# Tuning a helical minibinder against a Streptomyces phosphopantetheine-binding protein

A serine at the tip of a helix is the landmark of this site on the target, a phosphopantetheine-binding protein from Streptomyces. Beside it lies a hydrophobic patch bordered by acidic side chains. All complexes here are modelled, and each effect on binding is computed from the modelled interface rather than measured.

Target sequence: MVAHAPTVTSEMILRLIRSQIPDIFAERPLSEDADLWQAGMDSLSSVAVVVAVEEEYDVEFPDELLTREVFSSAAAISAAVRGLVD

Starting binder: QLDIDDAFRFWREARREVKREFERDRSGGTDFKSPELKKEYRKALKKARKRVISFLEKLREEEAQ

Modelled complex:
């Protein structure tokens, strides 16, 4: 067997974020590079996203990855998850 | 104001507490002796999520008032 699971993508992460905070998608879709904090994600909703990502991909973000910077875009989140799932 | 670093810390601490409850049943990370124990761990994490989110909602309301 070559690989058993697909690579986590920004599109997968965007779908998760949309499920947790649909309001920031209300006027227009967000690109993978869109700044989530500027779009309306706050401290409370960011934790909802963190937990949803951890549950979906069976990962636990270490302290160095639970940062405003990593959770600033779907692209950054997907890169962090890829680093954790090897 | 609810600081982002504080919010992330509350989740890490809640998650750590759940991991401690299952310490005897784990060998590291999310490895478990059985699928049933992993399922119970995931249920405990879902409960912890609800507690943390509810707690953070209260803090945000207090900050807004």
């Amino acid at each position: 067997m070559v690989a058993h699971a697909p690579t986590v993508t920004s599109e997968m992460i965007l779908r998760l974020i949309r499920s947790q905070i649909p309001d920031i998608f209300a006027e227009r879709p967000l690109s993978e590079d869109a700044d989530l904090w500027q779009a309306g994600m706050d401290s409370l909703s960011s934790v909802a996203v963190v937990v949803a990502v951890e549950e979906e991909y069976d990962v636990e973000f270490p302290d160095e990855l639970l940062t405003r910077e990593v959770f600033s875009s779907a692209a950054a989140i997907s890169a962090a998850v890829r680093g954790l799932v090897d | 104001q609810l600081d982002i670093d504080d919010a992330f810390r509350f989740w890490r601490e809640a998650r750590r507490e759940v991991k401690r409850e299952f310490e005897r049943d784990r060998s590291g990370g999310t490895d478990f002796k059985s699928p049933e124990l992993k399922k119970e761990y995931r249920k405990a994490l879902k409960k912890a999520r609800k507690r943390v989110i509810s707690f953070l909602e209260k803090l945000r309301e207090e900050e807004a008032q």

The 65-residue binder meets the target with two helices. Helix 1 runs from that serine, target S43, across the patch toward target E54, E60 and D63. Helix 2 returns past target D58 and E55 to V47 and L44. Each variant is built on and compared with the incumbent, the best design so far.

## 1. R15N

Binder R15, in helix 1, forms a salt bridge with target E54, lies against E60 and hydrogen-bonds to the F61 backbone. With asparagine there, computed binding goes down sharply, and the starting design stays.

The variant has no reliable pose. A short, neutral side chain probably cannot keep those links, and asparagine's poor fit to helices may add to the cost.

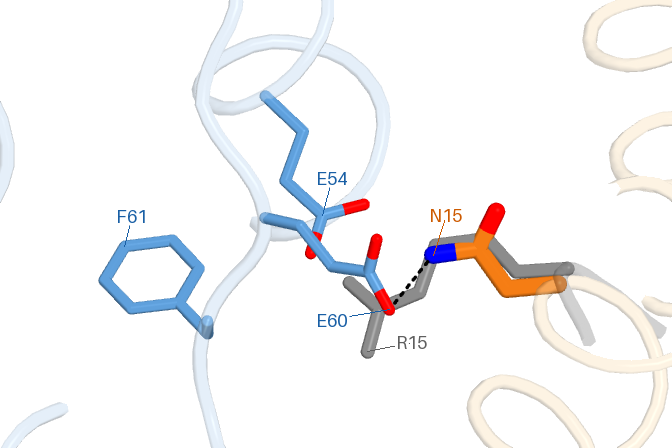
R15N near target E54, E60 and F61, with the old side chain in gray, the new one in orange and target residues in blue. Dashes in these pictures mark polar contacts in a single prediction; the text goes by what most predictions agree on, which may be fewer bonds.

## 2. K46R

In helix 2, binder K46 rests against target E55 and pairs with its charge. The change is predicted to be neutral and is not kept.

R46 makes the same contacts, so the larger cationic group seems to add nothing.

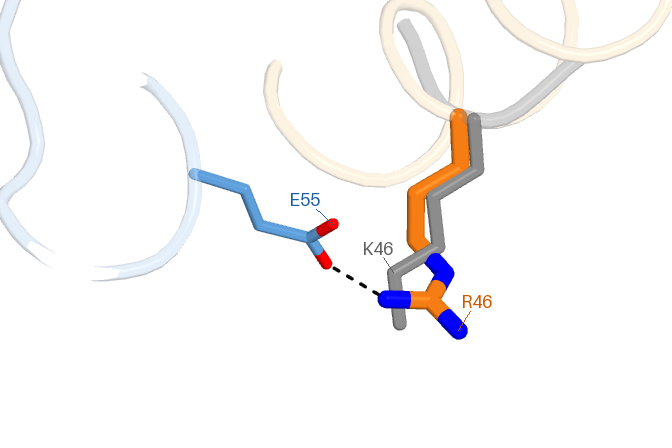
K46R beside target E55.

## 3. A7M + T30H

Binder A7, in helix 1, sits against target S43, while the loop residue T30 only grazes target D58 and E60. This variant is a poorer predicted binder and is dropped.

M7 reaches target L44 and V47 as well as S43, H30 makes no lasting contact, and binder K19 stops packing against target E60. Methionine may crowd a spot suited to a small residue, but its effect cannot be separated from that of the loop change.

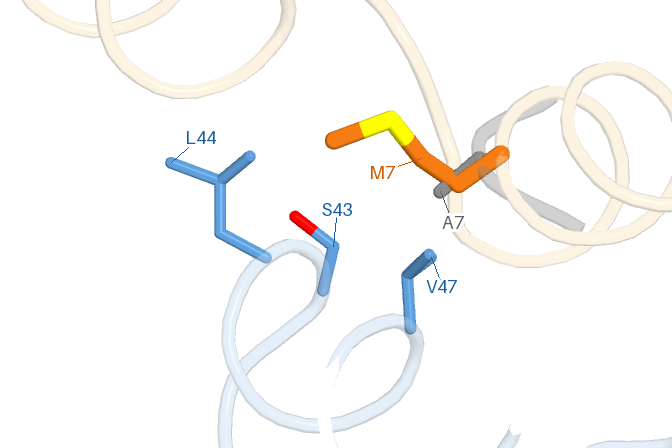
A7M with target S43, L44 and V47.

## 4. I4R + F8T + L56Y

Binder I4 begins helix 1, touching target W37, S43 and R68, with a backbone hydrogen bond to S43. One turn on, F8 nestles among target S46, V47, V50, L66, T67 and F71. In helix 2, L56 covers target L44 and V47. The combination is predicted to be strongly deleterious and is discarded.

No dependable complex emerges. Threonine probably leaves much of the phenylalanine pocket empty, and R4 would bring a like charge near target R68.

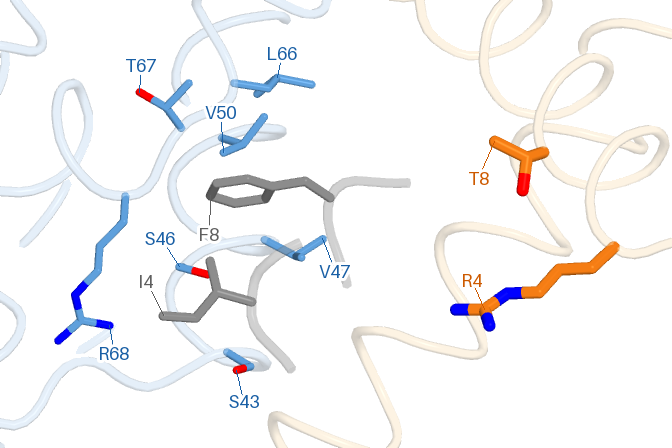
F8T and I4R, overlaid on the incumbent's pose, with target S43, V47, V50, L66 and R68.

## 5. I4D + Y41F + L56M

Binder I4 and L56 cover the surface around target W37 and L44, respectively, and Y41 in helix 2 hydrogen-bonds to target E60. Computed binding falls steeply, so the incumbent stands.

The binder's placement is uncertain. Aspartate would replace nonpolar packing with a charge near target D42, and phenylalanine lacks the hydroxyl that bonds to E60. Either could contribute, as could L56M.

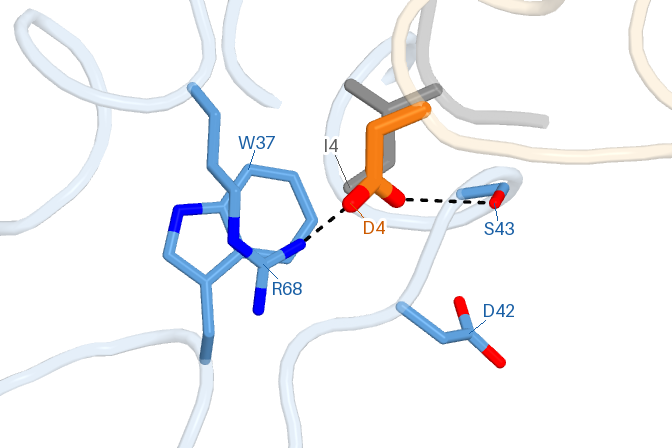
I4D among target W37, D42, S43 and R68.

## 6. I4W + F8N + L56Q

These changes replace binder I4 by target W37, F8 in the pocket around target V50 and L66, and L56 over target L44 and V47. The result is a far poorer predicted binder, and none is retained.

There is no trustworthy pose to inspect. Polar amides are likely poor substitutes on a hydrophobic surface, and tryptophan may be too bulky for position 4.

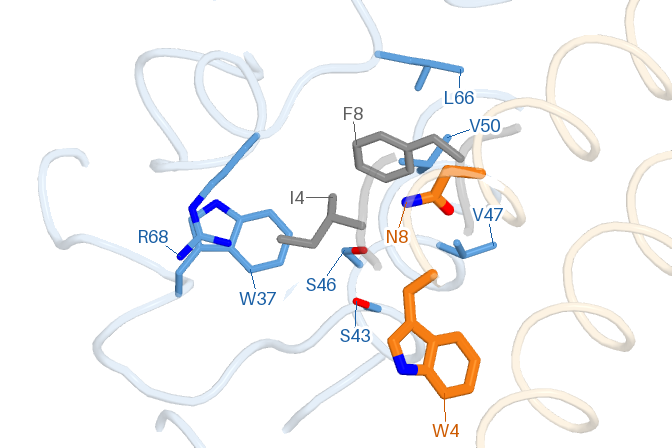
I4W and F8N, overlaid on the incumbent's pose, with target W37, S43, V50, L66 and R68.

## 7. F8Y + R15Q + E57D

Binder F8 fills the pocket, R15 links target E54 to the F61 backbone, and E57 in helix 2 leans on target L44. Together the changes are predicted to be highly deleterious, leaving the starting design in place.

The complex is again too uncertain to read. Glutamine removes the charge at position 15, as asparagine does in variant 1, which makes it a suspect. The result gives no separate verdict on any of the changes.

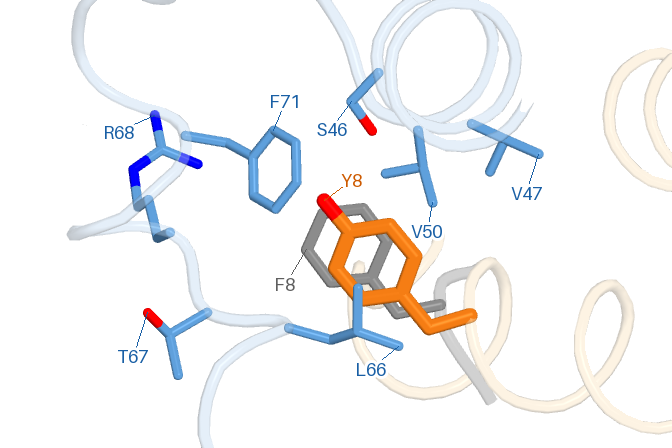
F8Y among target S46, V47, V50, L66, T67 and F71.

## 8. D3T + W11Y

Binder D3, just ahead of helix 1, only brushes target S43. Within that helix, W11 contacts target V51 and hydrogen-bonds to E54. Computed binding goes up, and this variant becomes the incumbent.

T3 makes a backbone hydrogen bond to target S43. Y11 keeps the tryptophan's contacts and adds target V47 and V50. Binder R15 takes over from R12 in the salt bridge to target D63, and packing against target E60 passes from binder R15 and K19 to Y41 and L45. The smaller ring may settle better among the valines, and shedding an aspartate may suit an acidic target, so the credit belongs to the pair.

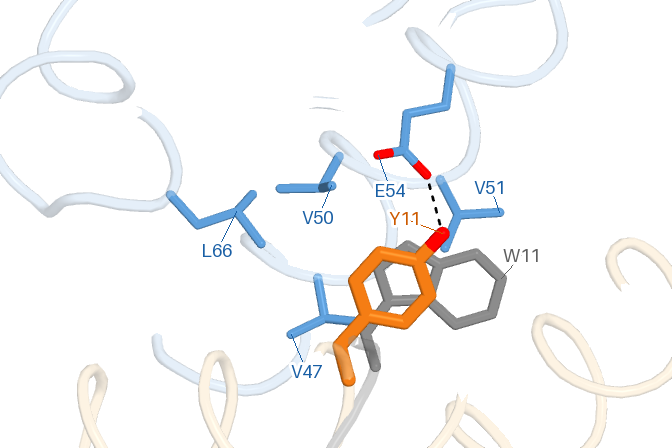
W11Y with target V47, V50, V51, E54 and L66.

## 9. K19R

Binder K19, further along helix 1, forms a salt bridge with target E60. Arginine is predicted to be beneficial and is carried forward.

R19 bridges to the same glutamate, so the contacts alone do not explain the gain. Its broad guanidinium group may meet the carboxylate with better reach or geometry.

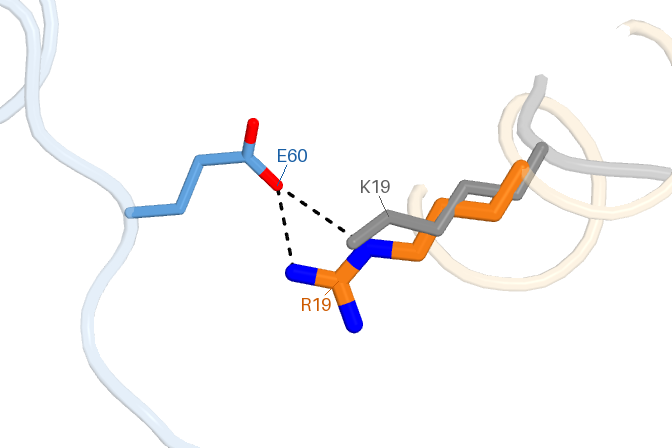
K19R beside target E60.

## 10. I4V + F8Y + E57K

In the incumbent, I4 touches target W37 and R68 and makes a backbone hydrogen bond to S43. Binder F8 occupies the pocket between target S46 and F71, and E57 lies against target L44. The variant is a better predicted binder and takes over as incumbent.

V4 keeps the backbone bond and sits against target W37 and S43. Y8 loses target F71 but keeps the rest of the pocket and gains a hydrogen bond to S46, a plausible source of improvement. K57 still touches target L44, and its charge may better suit the acidic surface. F8Y also appears in variant 7, with different partners and background: a losing combination need not condemn each of its changes.

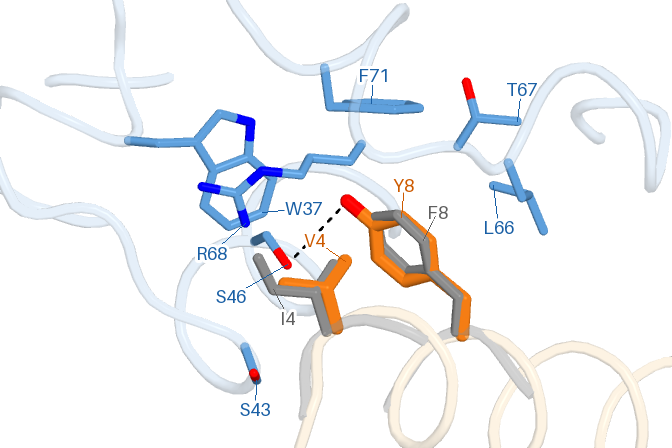
F8Y and I4V with target W37, S43, S46, L66 and F71.

## 11. L45M + S54E

In helix 2, binder L45 rests on target E60, while S54 has no stable partner on the target. Computed binding is about level, and the incumbent stays.

M45 only skims target E60, and the new glutamate stays off the interface. Binder Y11 and I53 pick up target V47 and A48, respectively, while K46 loses its bridge to target E55. These shifts may cancel or simply matter little.

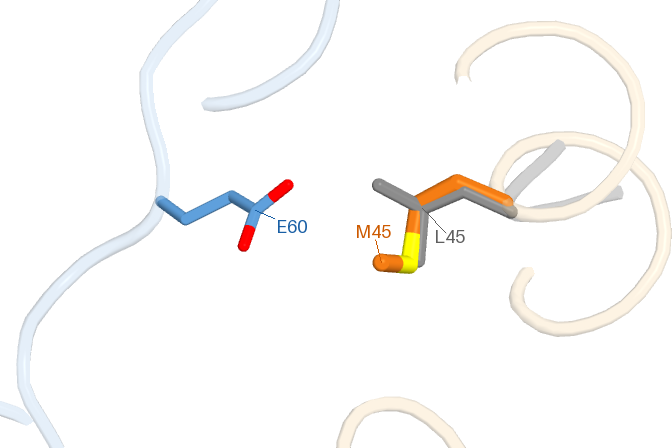
L45M beside target E60.

## 12. Y8F + R42H + L45V

Binder Y8 hydrogen-bonds to target S46 from within the pocket. In helix 2, R42 pairs with target D58 and L45 contacts target E60. The set is predicted to be deleterious and is not adopted.

F8 regains target F71 but cannot bond to S46, and H42 and V45 hardly reach their acidic neighbours. Binder K46 loses its salt bridge, although R49 gains a hydrogen bond to the target V59 backbone. The decline fits a useful role for the Y8 hydroxyl, but the helix 2 changes could also account for it.

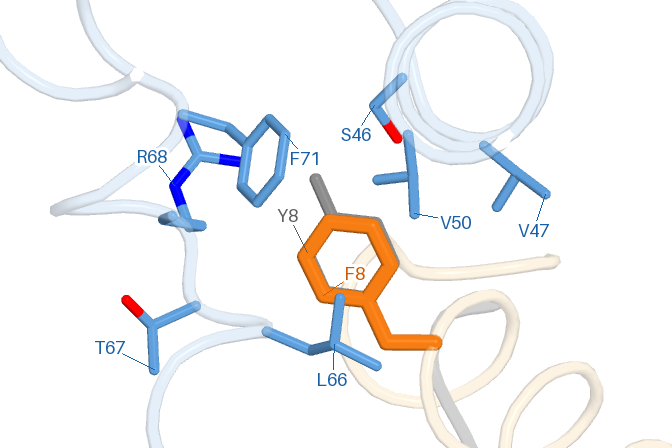
Y8F among target S46, V47, V50, L66, T67 and F71.

## 13. E17N + L45M + I53L

Binder E17, in helix 1, makes no regular target contact. In helix 2, L45 meets target E60 and I53 meets target V51. Predicted binding hardly moves, so the changes are left behind.

N17 stays clear, M45 grazes target E60, and L53 spreads over target V47, A48 and V51. Binder Y11 gains target V47 and L66, but Y8, K46 and L56 lose links to target V50, E55 and L44, respectively. Packing appears to be redistributed without improving.

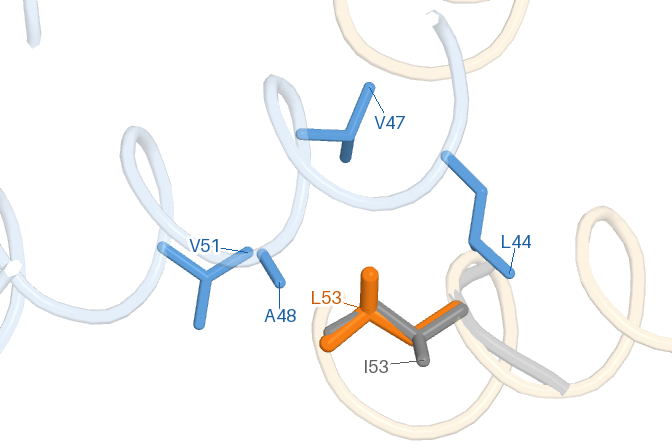
I53L with target L44, V47, A48 and V51.

## 14. Y11R

Binder Y11 lies across target V50 and V51 and hydrogen-bonds to E54. Computed binding drops heavily with arginine, and tyrosine is retained.

No convincing pose is found. Arginine could in principle pair with target E54, but it probably covers the valines poorly compared with an aromatic ring.

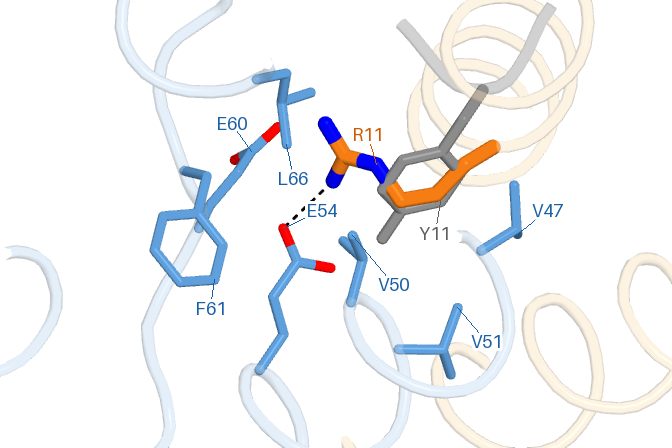
Y11R with target V47, V50, V51, E54 and L66.

## 15. T3N + Y8D

Binder T3 makes a backbone hydrogen bond to target S43, and Y8 sits among target S46, V47, V50, L66 and T67. This is a much poorer predicted binder, and it is set aside.

The model cannot place it reliably. Exchanging the ring for a carboxylate in a mostly nonpolar pocket is the likelier cause, though T3N is not tested alone.

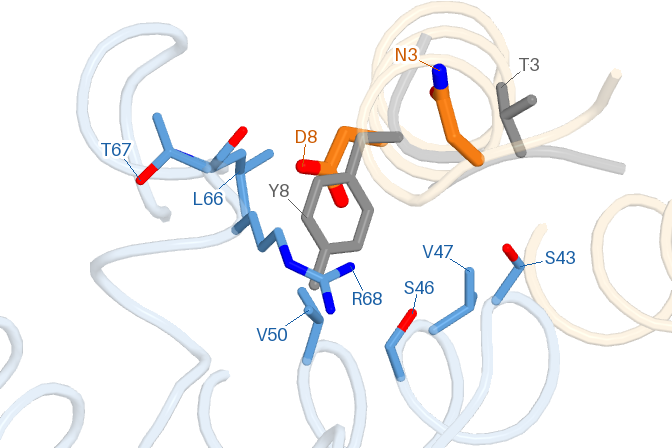
Y8D and T3N with target S43, S46, V47, V50 and L66.

## 16. Q1P + R15L + K46S

Binder Q1, at the chain's tip, has no consistent contact. R15 bridges to target E54 and D63 and bonds to the F61 backbone, while K46 pairs with target E55. The combination is predicted to be neutral, and the incumbent holds.

L15 and S46 of the binder scarcely reach target E54 and E55, while binder I53 adds target V47 and A48. The contacts do not explain why this costs so little compared with R15N. Leucine favors helices more than asparagine does, and the changes adopted since may make R15 less critical.

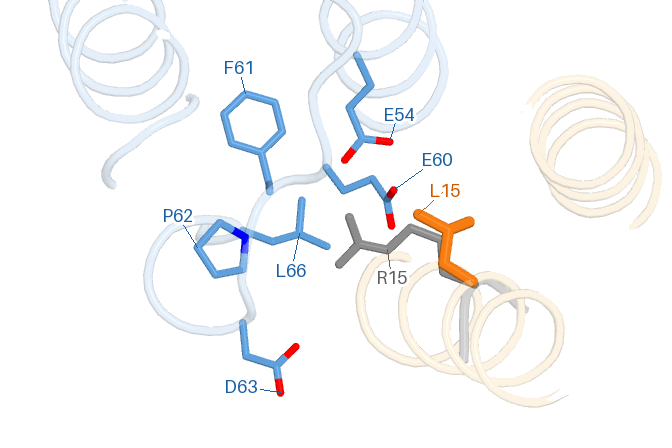
R15L near target E54, E60, F61 and D63.

## 17. K46S

Here binder K46, the salt-bridge partner of target E55, is changed alone. Computed binding is essentially unchanged, and lysine stays.

The serine makes only glancing contact with target E55. Since arginine is also neutral here, this bridge probably contributes little.

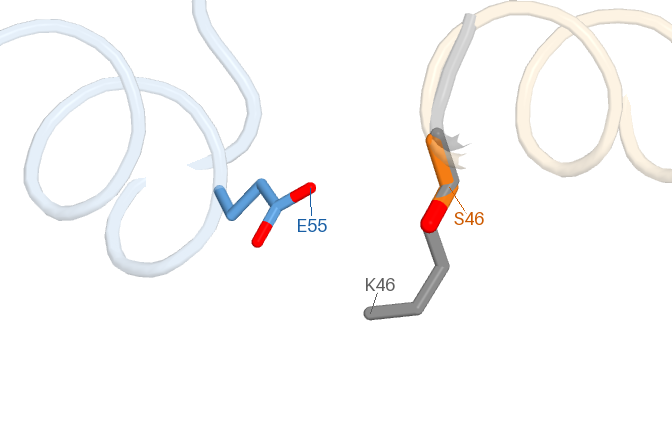
K46S beside target E55.

## 18. F10V + I53L + F55Q

Binder F10 in helix 1 and F55 in helix 2 lie outside the interface, and I53 touches target V51. The variant is a comparable predicted binder and does not displace the incumbent.

V10 and Q55 remain uninvolved, while L53 again covers target V47, A48 and V51. As in variant 13, wider contact brings no evident gain.

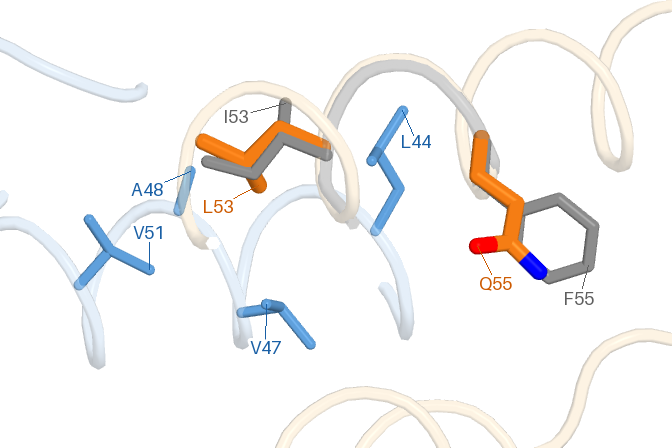
I53L and F55Q with target L44, V47, A48 and V51.

## 19. Q1S

Binder Q1, in the terminal loop, has no settled contact with the target. Serine is predicted to be neutral and is not taken up.

S1 finds no partner either. Binder K46 loses its bridge to target E55, again suggesting that this pairing is dispensable.

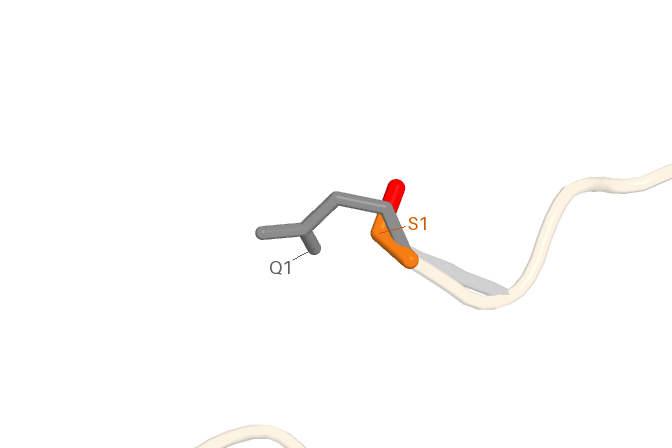
Q1S, with no target residue near enough to be drawn.

## The resulting design

The best design overall is variant 10: QLTVDDAYRFYREARREVRREFERDRSGGTDFKSPELKKEYRKALKKARKRVISFLKKLREEEAQ

It carries D3T + I4V + F8Y + W11Y + K19R + E57K. It is a far better predicted binder than the start, and its interface is modelled with confidence.

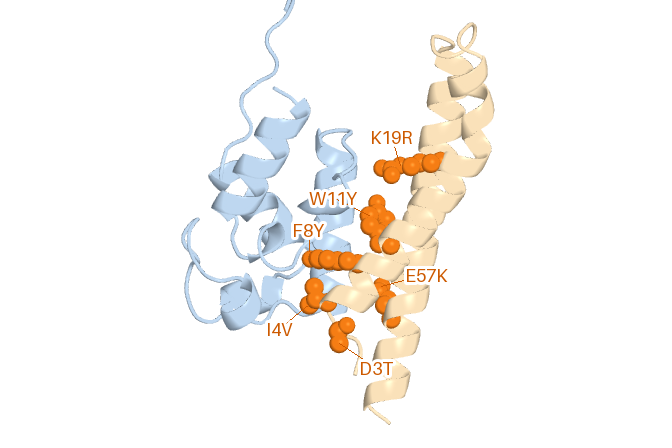
The whole final complex, with the target in pale blue, the binder in pale orange and side chains that differ from the start as orange spheres.

## What this target wants from a binder

The predictions favor aromatic rings at binder positions 8 and 11, over the hydrophobic patch around target V50. Tyrosine suits both, combining packing with hydrogen bonds to target S46 and E54, though each arrives alongside other changes. Near target S43, the favored design uses backbone hydrogen bonds from binder positions 2 to 4, a compact hydrophobic residue at 4 and alanine at 7. On helix 2, aliphatic side chains at 53 and 56 cover target V51, V47 and L44.

Along the acidic border, the predictions favor positive charge selectively. Arginine outperforms lysine at binder position 19, facing target E60, whereas position 46 accepts lysine, arginine or serine. Binder R15 is well connected, yet leucine is tolerated there in one later combination. Binder Y41, R42, R49 and R60 also engage target acids, but their individual worth is untested.

The predictions argue against arginine at binder position 11 and, at least in the starting design, asparagine at 15. Combined changes also suggest avoiding small polar or charged residues at 8, and charged or very bulky ones at 4.